# Editing a minibinder against a bacterial DUF2283 domain-containing protein

A tyrosine on a β-strand, offering both an aromatic face and a hydroxyl group, marked the binding site on this bacterial DUF2283 domain-containing protein. All structures and binding effects described here were predicted, and none was measured.

Target sequence: MKISYDEKYDTMYIKLIDEPVECRTLQLSEDVALNIGPNEKLVGIEILDAKQVIGHGKVPSVVLDNLKQAVA

Starting binder, 80 residues: SRQAAEKEIILVLSLAHAVVSAAKEKGPLSGADERLVADGRAFAERNAAIVNRLSPDEIDAALRELQGIADRMRNVYYSL

Backbone model:
């Protein structure tokens, strides 16, 4: 799982799988989209306006609870 | 709507940036994928400059083009 934040555009991307897949997009709201792969598997999340939508006006932060960090 | 077009412009620009960043980790894009990213970025930038001057029909056309570009960029991004 890779979580990316784009400072210039204030967007967040969550890539849930590491393998290449084709996807289709399900728009949940103006700022939130899901990317769906084979067998209705969630493969990505896109969040526009991330400071407002999930960051309470600040760059979103992440706490990892019982998750392993991957080596870059 | 104009707001939807503005949001899609941001999405295309952000996706282009995300694809380029991922390619630095995963290896160079194909020539076709590089062209898609460059052309899509240019289209989004051009529309960003004039979005407040577009008619409703022009906004609808730009939004459809931007949505198509975003879909193709997503496929590049999730294939890396």

The binder's first helix crossed that tyrosine, Y13, and reached target D6, Y9, E30 and L48. Its third helix met target K15, T25 and E46. Each mutant was compared with the baseline, the best design up to that point.

## L to Y at position 13 and R to Y at position 74

Binder L13, in helix 1, rested against target Y9, while binder R74, in helix 3, hydrogen-bonded to target T25 and formed a salt bridge with E46. With both changed to tyrosine, predicted binding was far worse than the baseline's. No reliable complex emerged. Losing the arginine's charge was a plausible cause, although the edits were not separated.

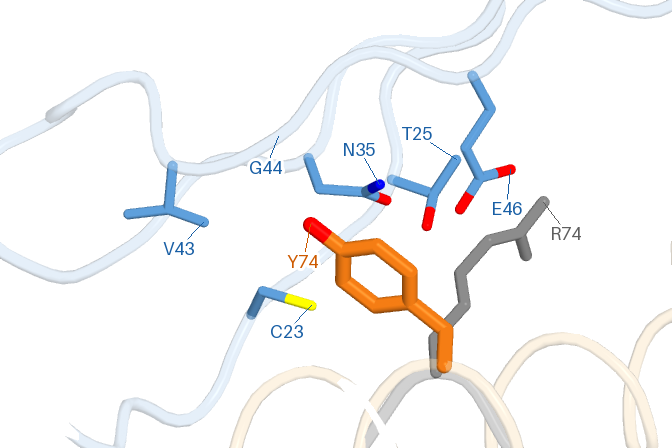
R to Y at position 74 is overlaid on the earlier pose near target T25 and E46, with the old side chain gray, the new one orange and target residues blue. Here and below, any dashes link polar atoms that lie close in one sampled model; some don't hold up in repeat predictions, and the text doesn't count them.

## H to N at position 17

Binder H17, in helix 1, lay against target D6 and hydrogen-bonded to it. The asparagine mutant was predicted to bind more tightly and became the baseline. N17 kept the hydrogen bond without the packing, suggesting that a compact amide suited this aspartate better than a ring did.

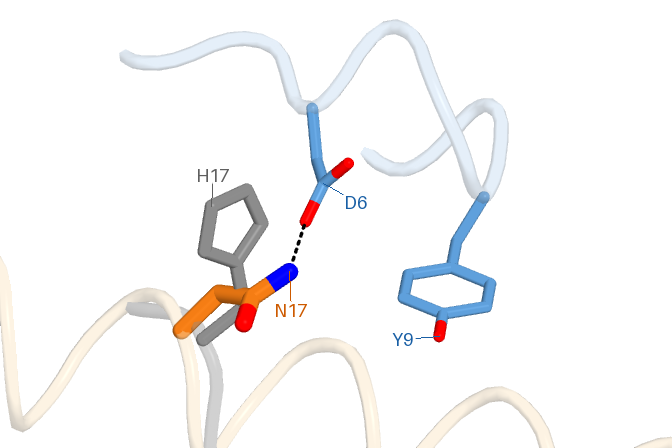
H to N at position 17 is shown with target D6 and Y9.

## S to L at position 14

Binder S14 nestled among target Y9, T11 and Y13, hydrogen-bonding to T11 and Y13. Between the baseline and the leucine mutant, the better predicted binder was the baseline, by far. The mutant could not be placed with confidence. Leucine lacked the hydroxyl and was probably too bulky for the space.

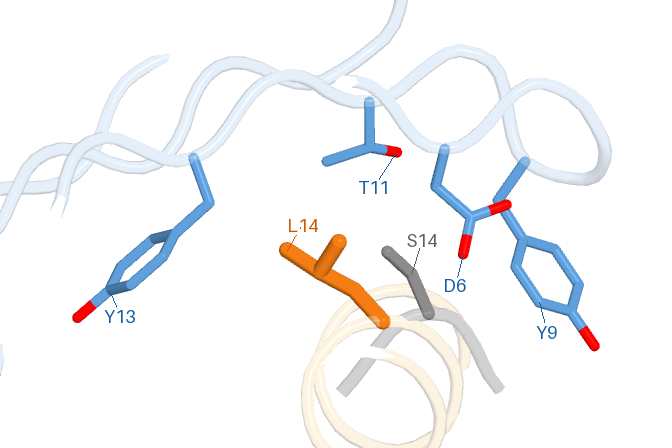
S to L at position 14 is shown with target Y9, T11 and Y13.

## K to E at position 7 and L to Y at position 11

In helix 1, K7 touched target E30 and paired with D31, while binder L11 met target L48. The binder bearing glutamate and tyrosine here was expected to stick far less well than the baseline. Its placement was uncertain. An acid facing acids could have been repelled, and the tyrosine could have crowded the hydrophobic contact.

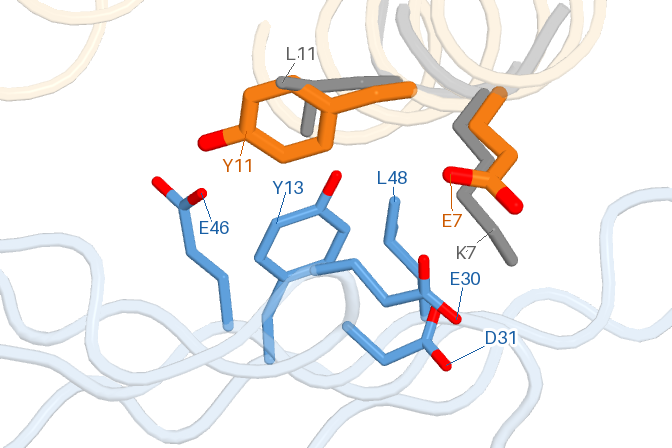
K to E at position 7 and L to Y at position 11 are overlaid on the earlier pose near target E30, D31 and L48.

## Y to I at position 77 and L to P at position 80

Binder Y77, in helix 3, leaned on target K15, and the terminal L80 grazed target K15 and P20. With isoleucine and proline in their places, computed affinity fell. I77 made a backbone hydrogen bond to K15, P80 packed against P20, and binder K7 reached target L48. These gains apparently did not repay the loss of the ring's packing and of a salt bridge between binder K26 and target D18.

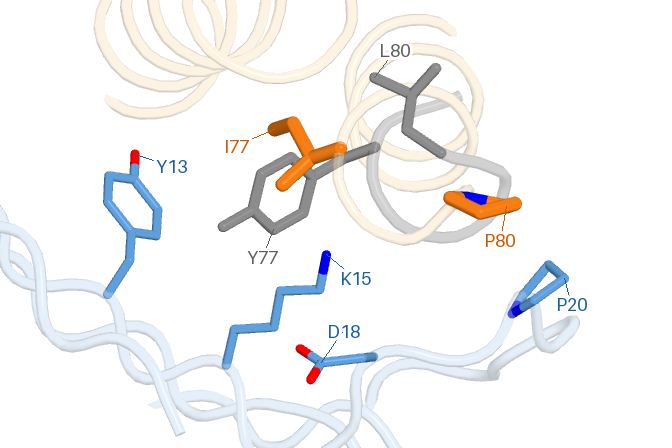
Y to I at position 77 and L to P at position 80 are shown with target K15, D18 and P20.

## R to S at position 74

Binder R74 lay along target T25 and E46, making polar bonds to both. In the prediction, the serine mutant seemed to bind less strongly than the baseline. S74 hydrogen-bonded to E46, and binder D71, N75 and S79 found new hydrogen bonds, but the K26 salt bridge and Y77 packing disappeared. Extra hydrogen bonds probably could not replace a long, charged side chain.

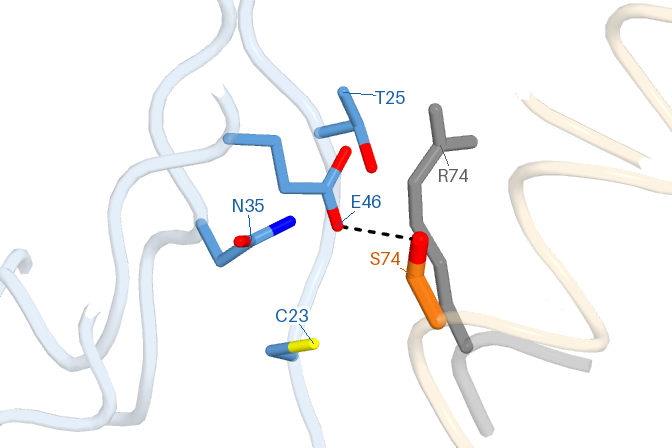
R to S at position 74 is shown with target T25 and E46.

## N to R at position 17

Binder N17 hydrogen-bonded to target D6. Against the baseline, the arginine mutant was computed to be about equivalent, and it was not kept. R17 formed a salt bridge with D6 and packed against target D6, K8 and Y9. Repulsion from K8, along with loss of the binder's K26 salt bridge, may have cancelled the benefit.

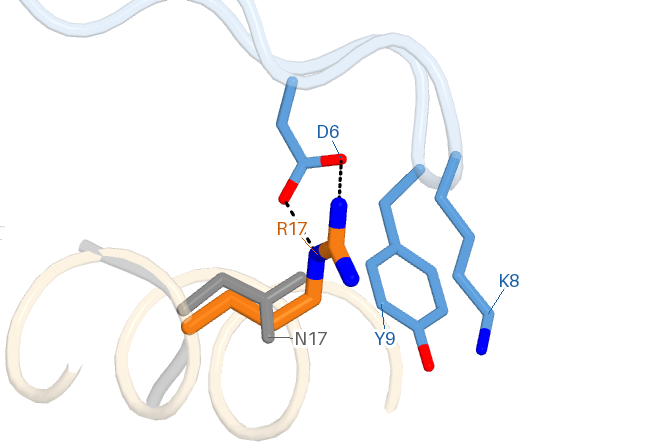
N to R at position 17 is shown with target D6, K8 and Y9.

## R to K at position 74

This edit preserved the positive charge with which binder R74 engaged target E46, beside T25. The modelled outcome was a binder likely looser than the baseline. K74 retained the salt bridge and the hydrogen bond to T25 but no longer packed against the threonine, and the binder's K26 salt bridge was lost. Arginine's broad guanidinium group apparently supplied a fit that charge alone did not.

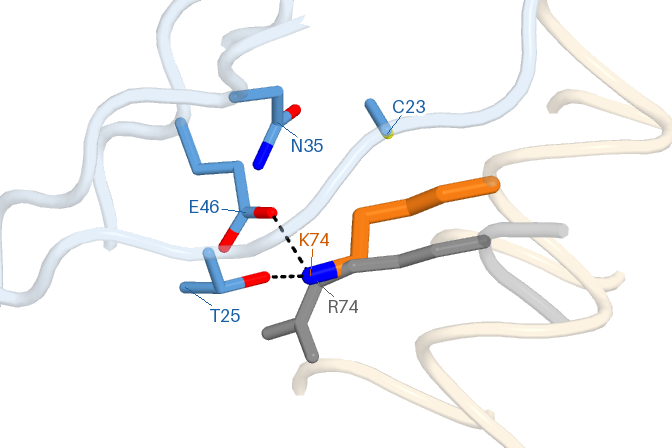
R to K at position 74 is shown with target T25 and E46.

## L to G at position 13 and K to N at position 26

Binder L13 touched target Y9, and binder K26, late in helix 1, bonded to the backbone and side chain of target D18. Between the baseline and this double mutant, neither was the better predicted binder, so the baseline stayed. G13 only brushed Y9, N26 had no lasting contact, and binder K7 gained packing against target L48. Both original contacts therefore looked dispensable, unless the changes offset each other.

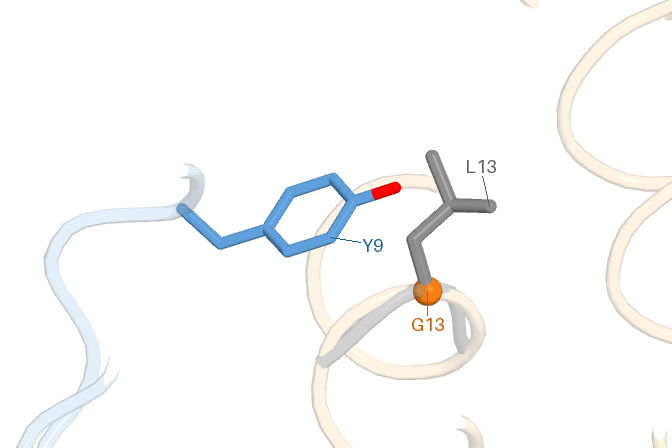
L to G at position 13 is shown with target Y9.

## L to Y at position 15

Binder L15 sat against target Y13. The binder bearing tyrosine here was predicted to stick less well than the baseline. It adopted a different pose, with Y15 against target L48. The larger ring probably could not be accommodated beside Y13 in the original arrangement.

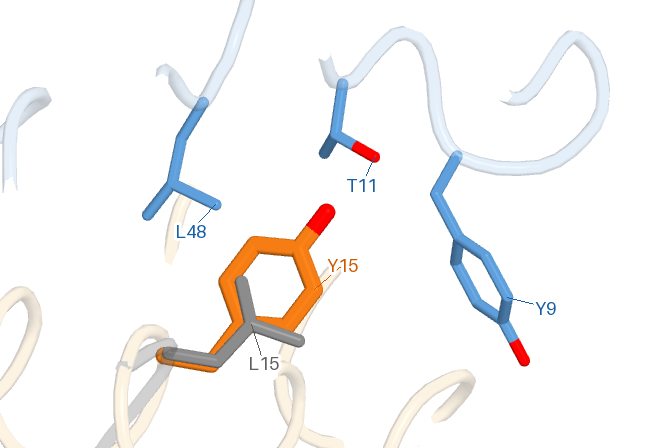
L to Y at position 15 is shown near target Y9, T11 and L48, with the old binder overlaid on the new pose.

## S to M at position 14

Binder S14 hydrogen-bonded to target T11 and Y13 and also touched Y9. With methionine, predicted affinity fell. M14 packed against T11 and Y13 without hydrogen bonds, and binder Y77 gained contact with Y13. Its flexible chain may have fitted more easily than leucine, but neither reproduced the small polar contact of serine.

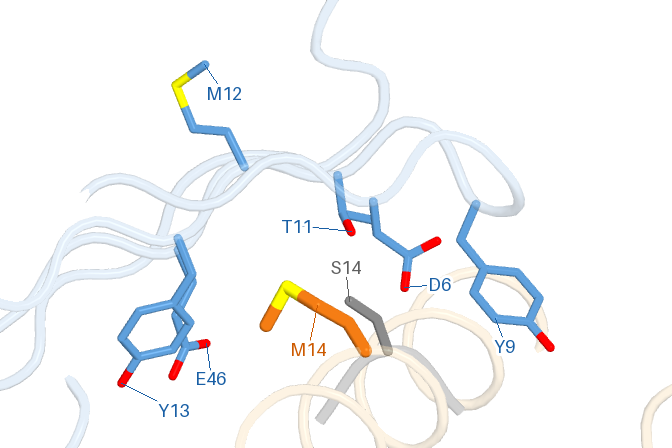
S to M at position 14 is shown with target Y9, T11 and Y13.

## S to Q at position 21 and R to Y at position 74

Binder S21, in helix 1, had no consistent partner, whereas R74 held target T25 and E46. The double mutant seemed, as modelled, to bind far less strongly than the baseline. No dependable pose was found. Suspicion fell on position 74, where even lysine had been costly, but a contribution from the glutamine could not be excluded.

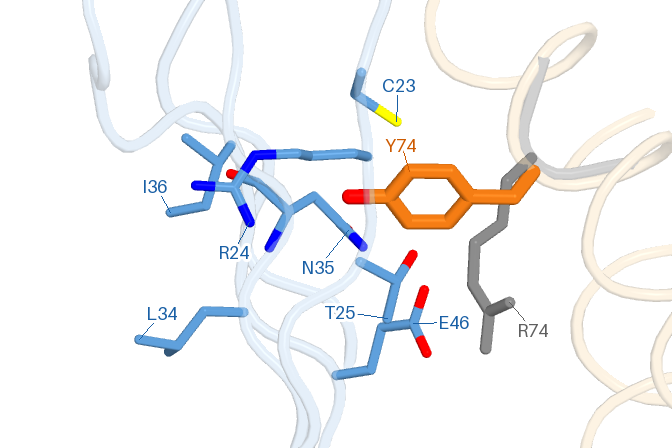
R to Y at position 74 is overlaid on the earlier pose near target T25, N35 and E46.

## L to F at position 11

Binder L11 made a hydrophobic contact with target L48. Against the baseline, the phenylalanine mutant came out worse in predicted binding. F11 touched target A33 as well as L48, and nearby binder residues gained packing. However, binder K7 lost its packing against target E30, and binder S14 its hydrogen bond to target T11. The ring may have nudged the helix away from those partners.

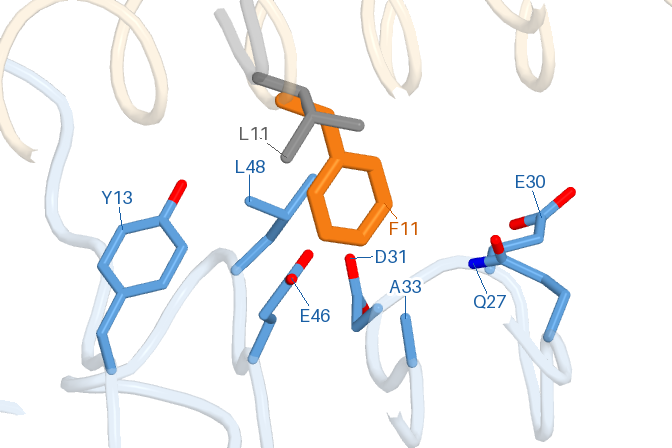
L to F at position 11 is shown with target E30, A33 and L48.

## Y to D at position 77

Binder Y77 rested against target K15. The aspartate mutant was predicted to be a far looser binder than the baseline. It gave no trustworthy complex to inspect. Although an acid can pair with lysine, this short one probably sacrificed packing and was costly to remove from water.

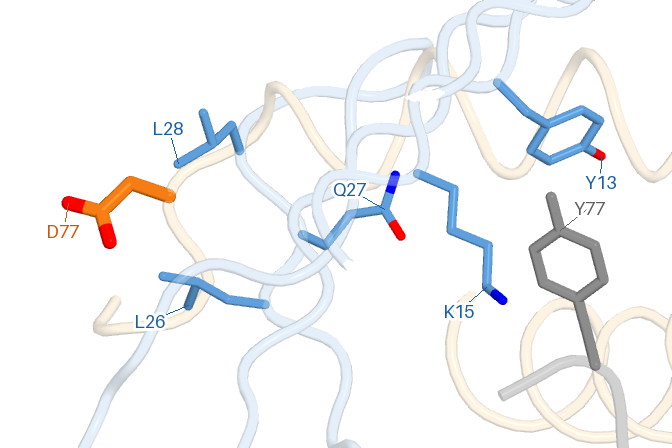
Y to D at position 77 is overlaid on the earlier pose near target Y13 and K15.

## N to K at position 17

Binder N17 offered target D6 a hydrogen bond from a neutral side chain. Of the baseline and the lysine mutant, the better computed binder was the baseline. K17 packed against D6 and formed a salt bridge with it, while the binder's K26 salt bridge vanished. Arginine had made a similar trade without penalty, so the contacts did not explain the difference.

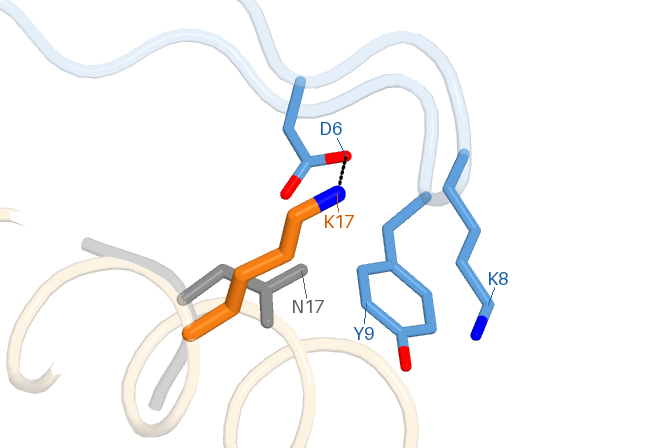
N to K at position 17 is shown with target D6, K8 and Y9.

## A to L at position 18

Binder A18 touched target Y13 from one helical turn beyond S14. The binder bearing leucine was expected to stick better, and it became the baseline. L18 met the same tyrosine, and binder K7 added packing against target D31. The larger aliphatic side chain probably covered more of the aromatic ring.

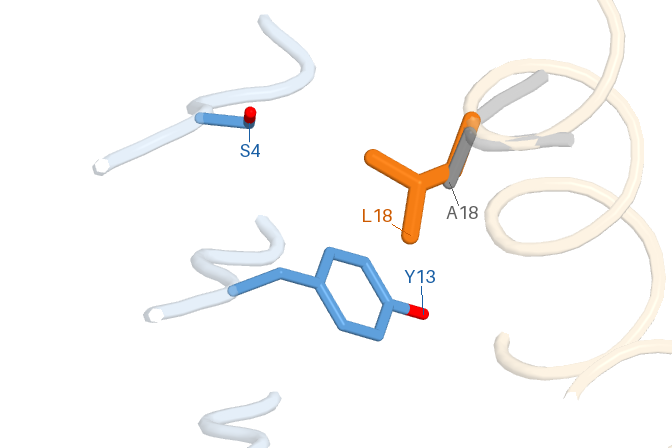
A to L at position 18 is shown with target S4 and Y13.

## L to I at position 13 and L to V at position 15

Binder L13 and L15 lay against target Y9 and Y13, respectively. With isoleucine and valine, modelled affinity dropped. Both kept their partners, and binder N75 gained a hydrogen bond, but binder K7, L11 and S14 lost packing against target D31, L48 and Y9, respectively. The β-branched side chains may have altered how helix 1 sat.

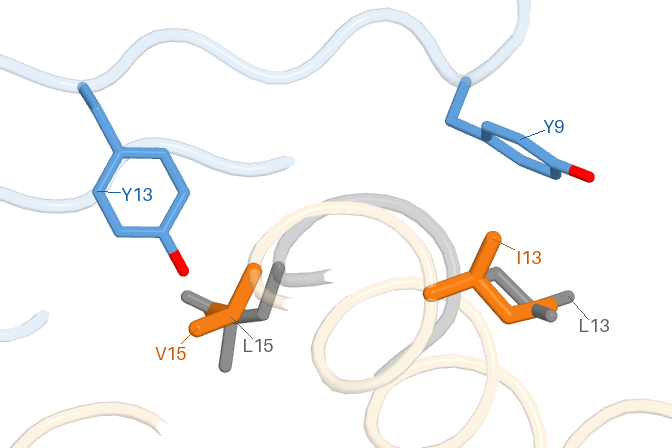
L to I at position 13 and L to V at position 15 are shown with target Y9 and Y13.

## Q to N at position 3 and L to Q at position 80

Binder Q3, early in helix 1, hydrogen-bonded to target E30, while binder L80 skimmed target K15 and P20. In the prediction, the double mutant seemed to bind more strongly than the baseline, and both edits were kept. N3 preserved the hydrogen bond, and Q80 only grazed P20. A polar residue may have suited the chain's end, but the contacts neither explained the gain nor singled out an edit.

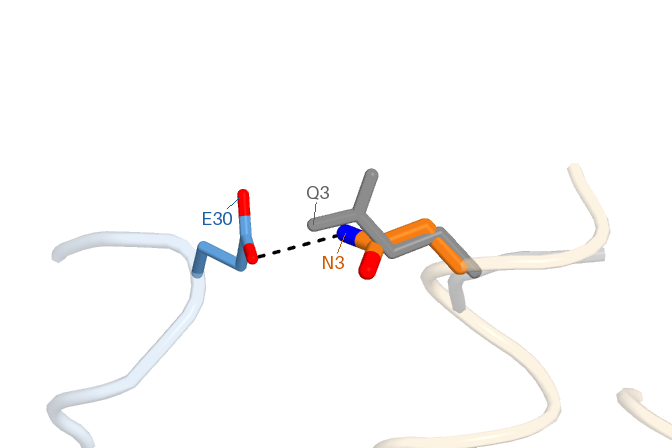
Q to N at position 3 is shown with target E30.

## The resulting design

The best design of the series combined Q to N at position 3, H to N at position 17, A to L at position 18 and L to Q at position 80. It had a confidently modelled interface and was predicted to bind far better than the start.

Final sequence: SRNAAEKEIILVLSLANLVVSAAKEKGPLSGADERLVADGRAFAERNAAIVNRLSPDEIDAALRELQGIADRMRNVYYSQ

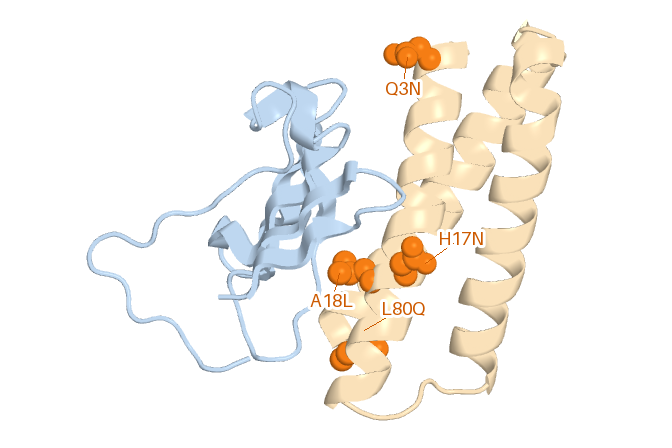
The whole final complex is shown with the target pale blue, the binder pale orange and side chains that differ from the start as orange spheres.

## What the target wanted from a binder

Around target Y13, the predictions favored leucines at binder positions 11, 15 and 18, with a small serine at 14 hydrogen-bonding to target T11 and Y13. At binder position 17, neutral asparagine served target D6 well, and a positive charge brought no advantage. Binder N3 and K7 complemented the acidic target loop at E30 and D31, although neither position was edited alone.

On helix 3, the predictions favored arginine at 74, spanning target T25 and E46, and tyrosine at 77 against target K15. Binder Y78 packed broadly and hydrogen-bonded to target N35 and the V21 backbone, while binder E25 paired with target K2, but alternatives to these went untested. Binder positions 13 and 26 appeared less essential.

The edits to avoid, by these predictions, were bulk at binder position 14, aromatic rings at 11 or 15, an acid at 77 and probably at 7, and replacement of R74.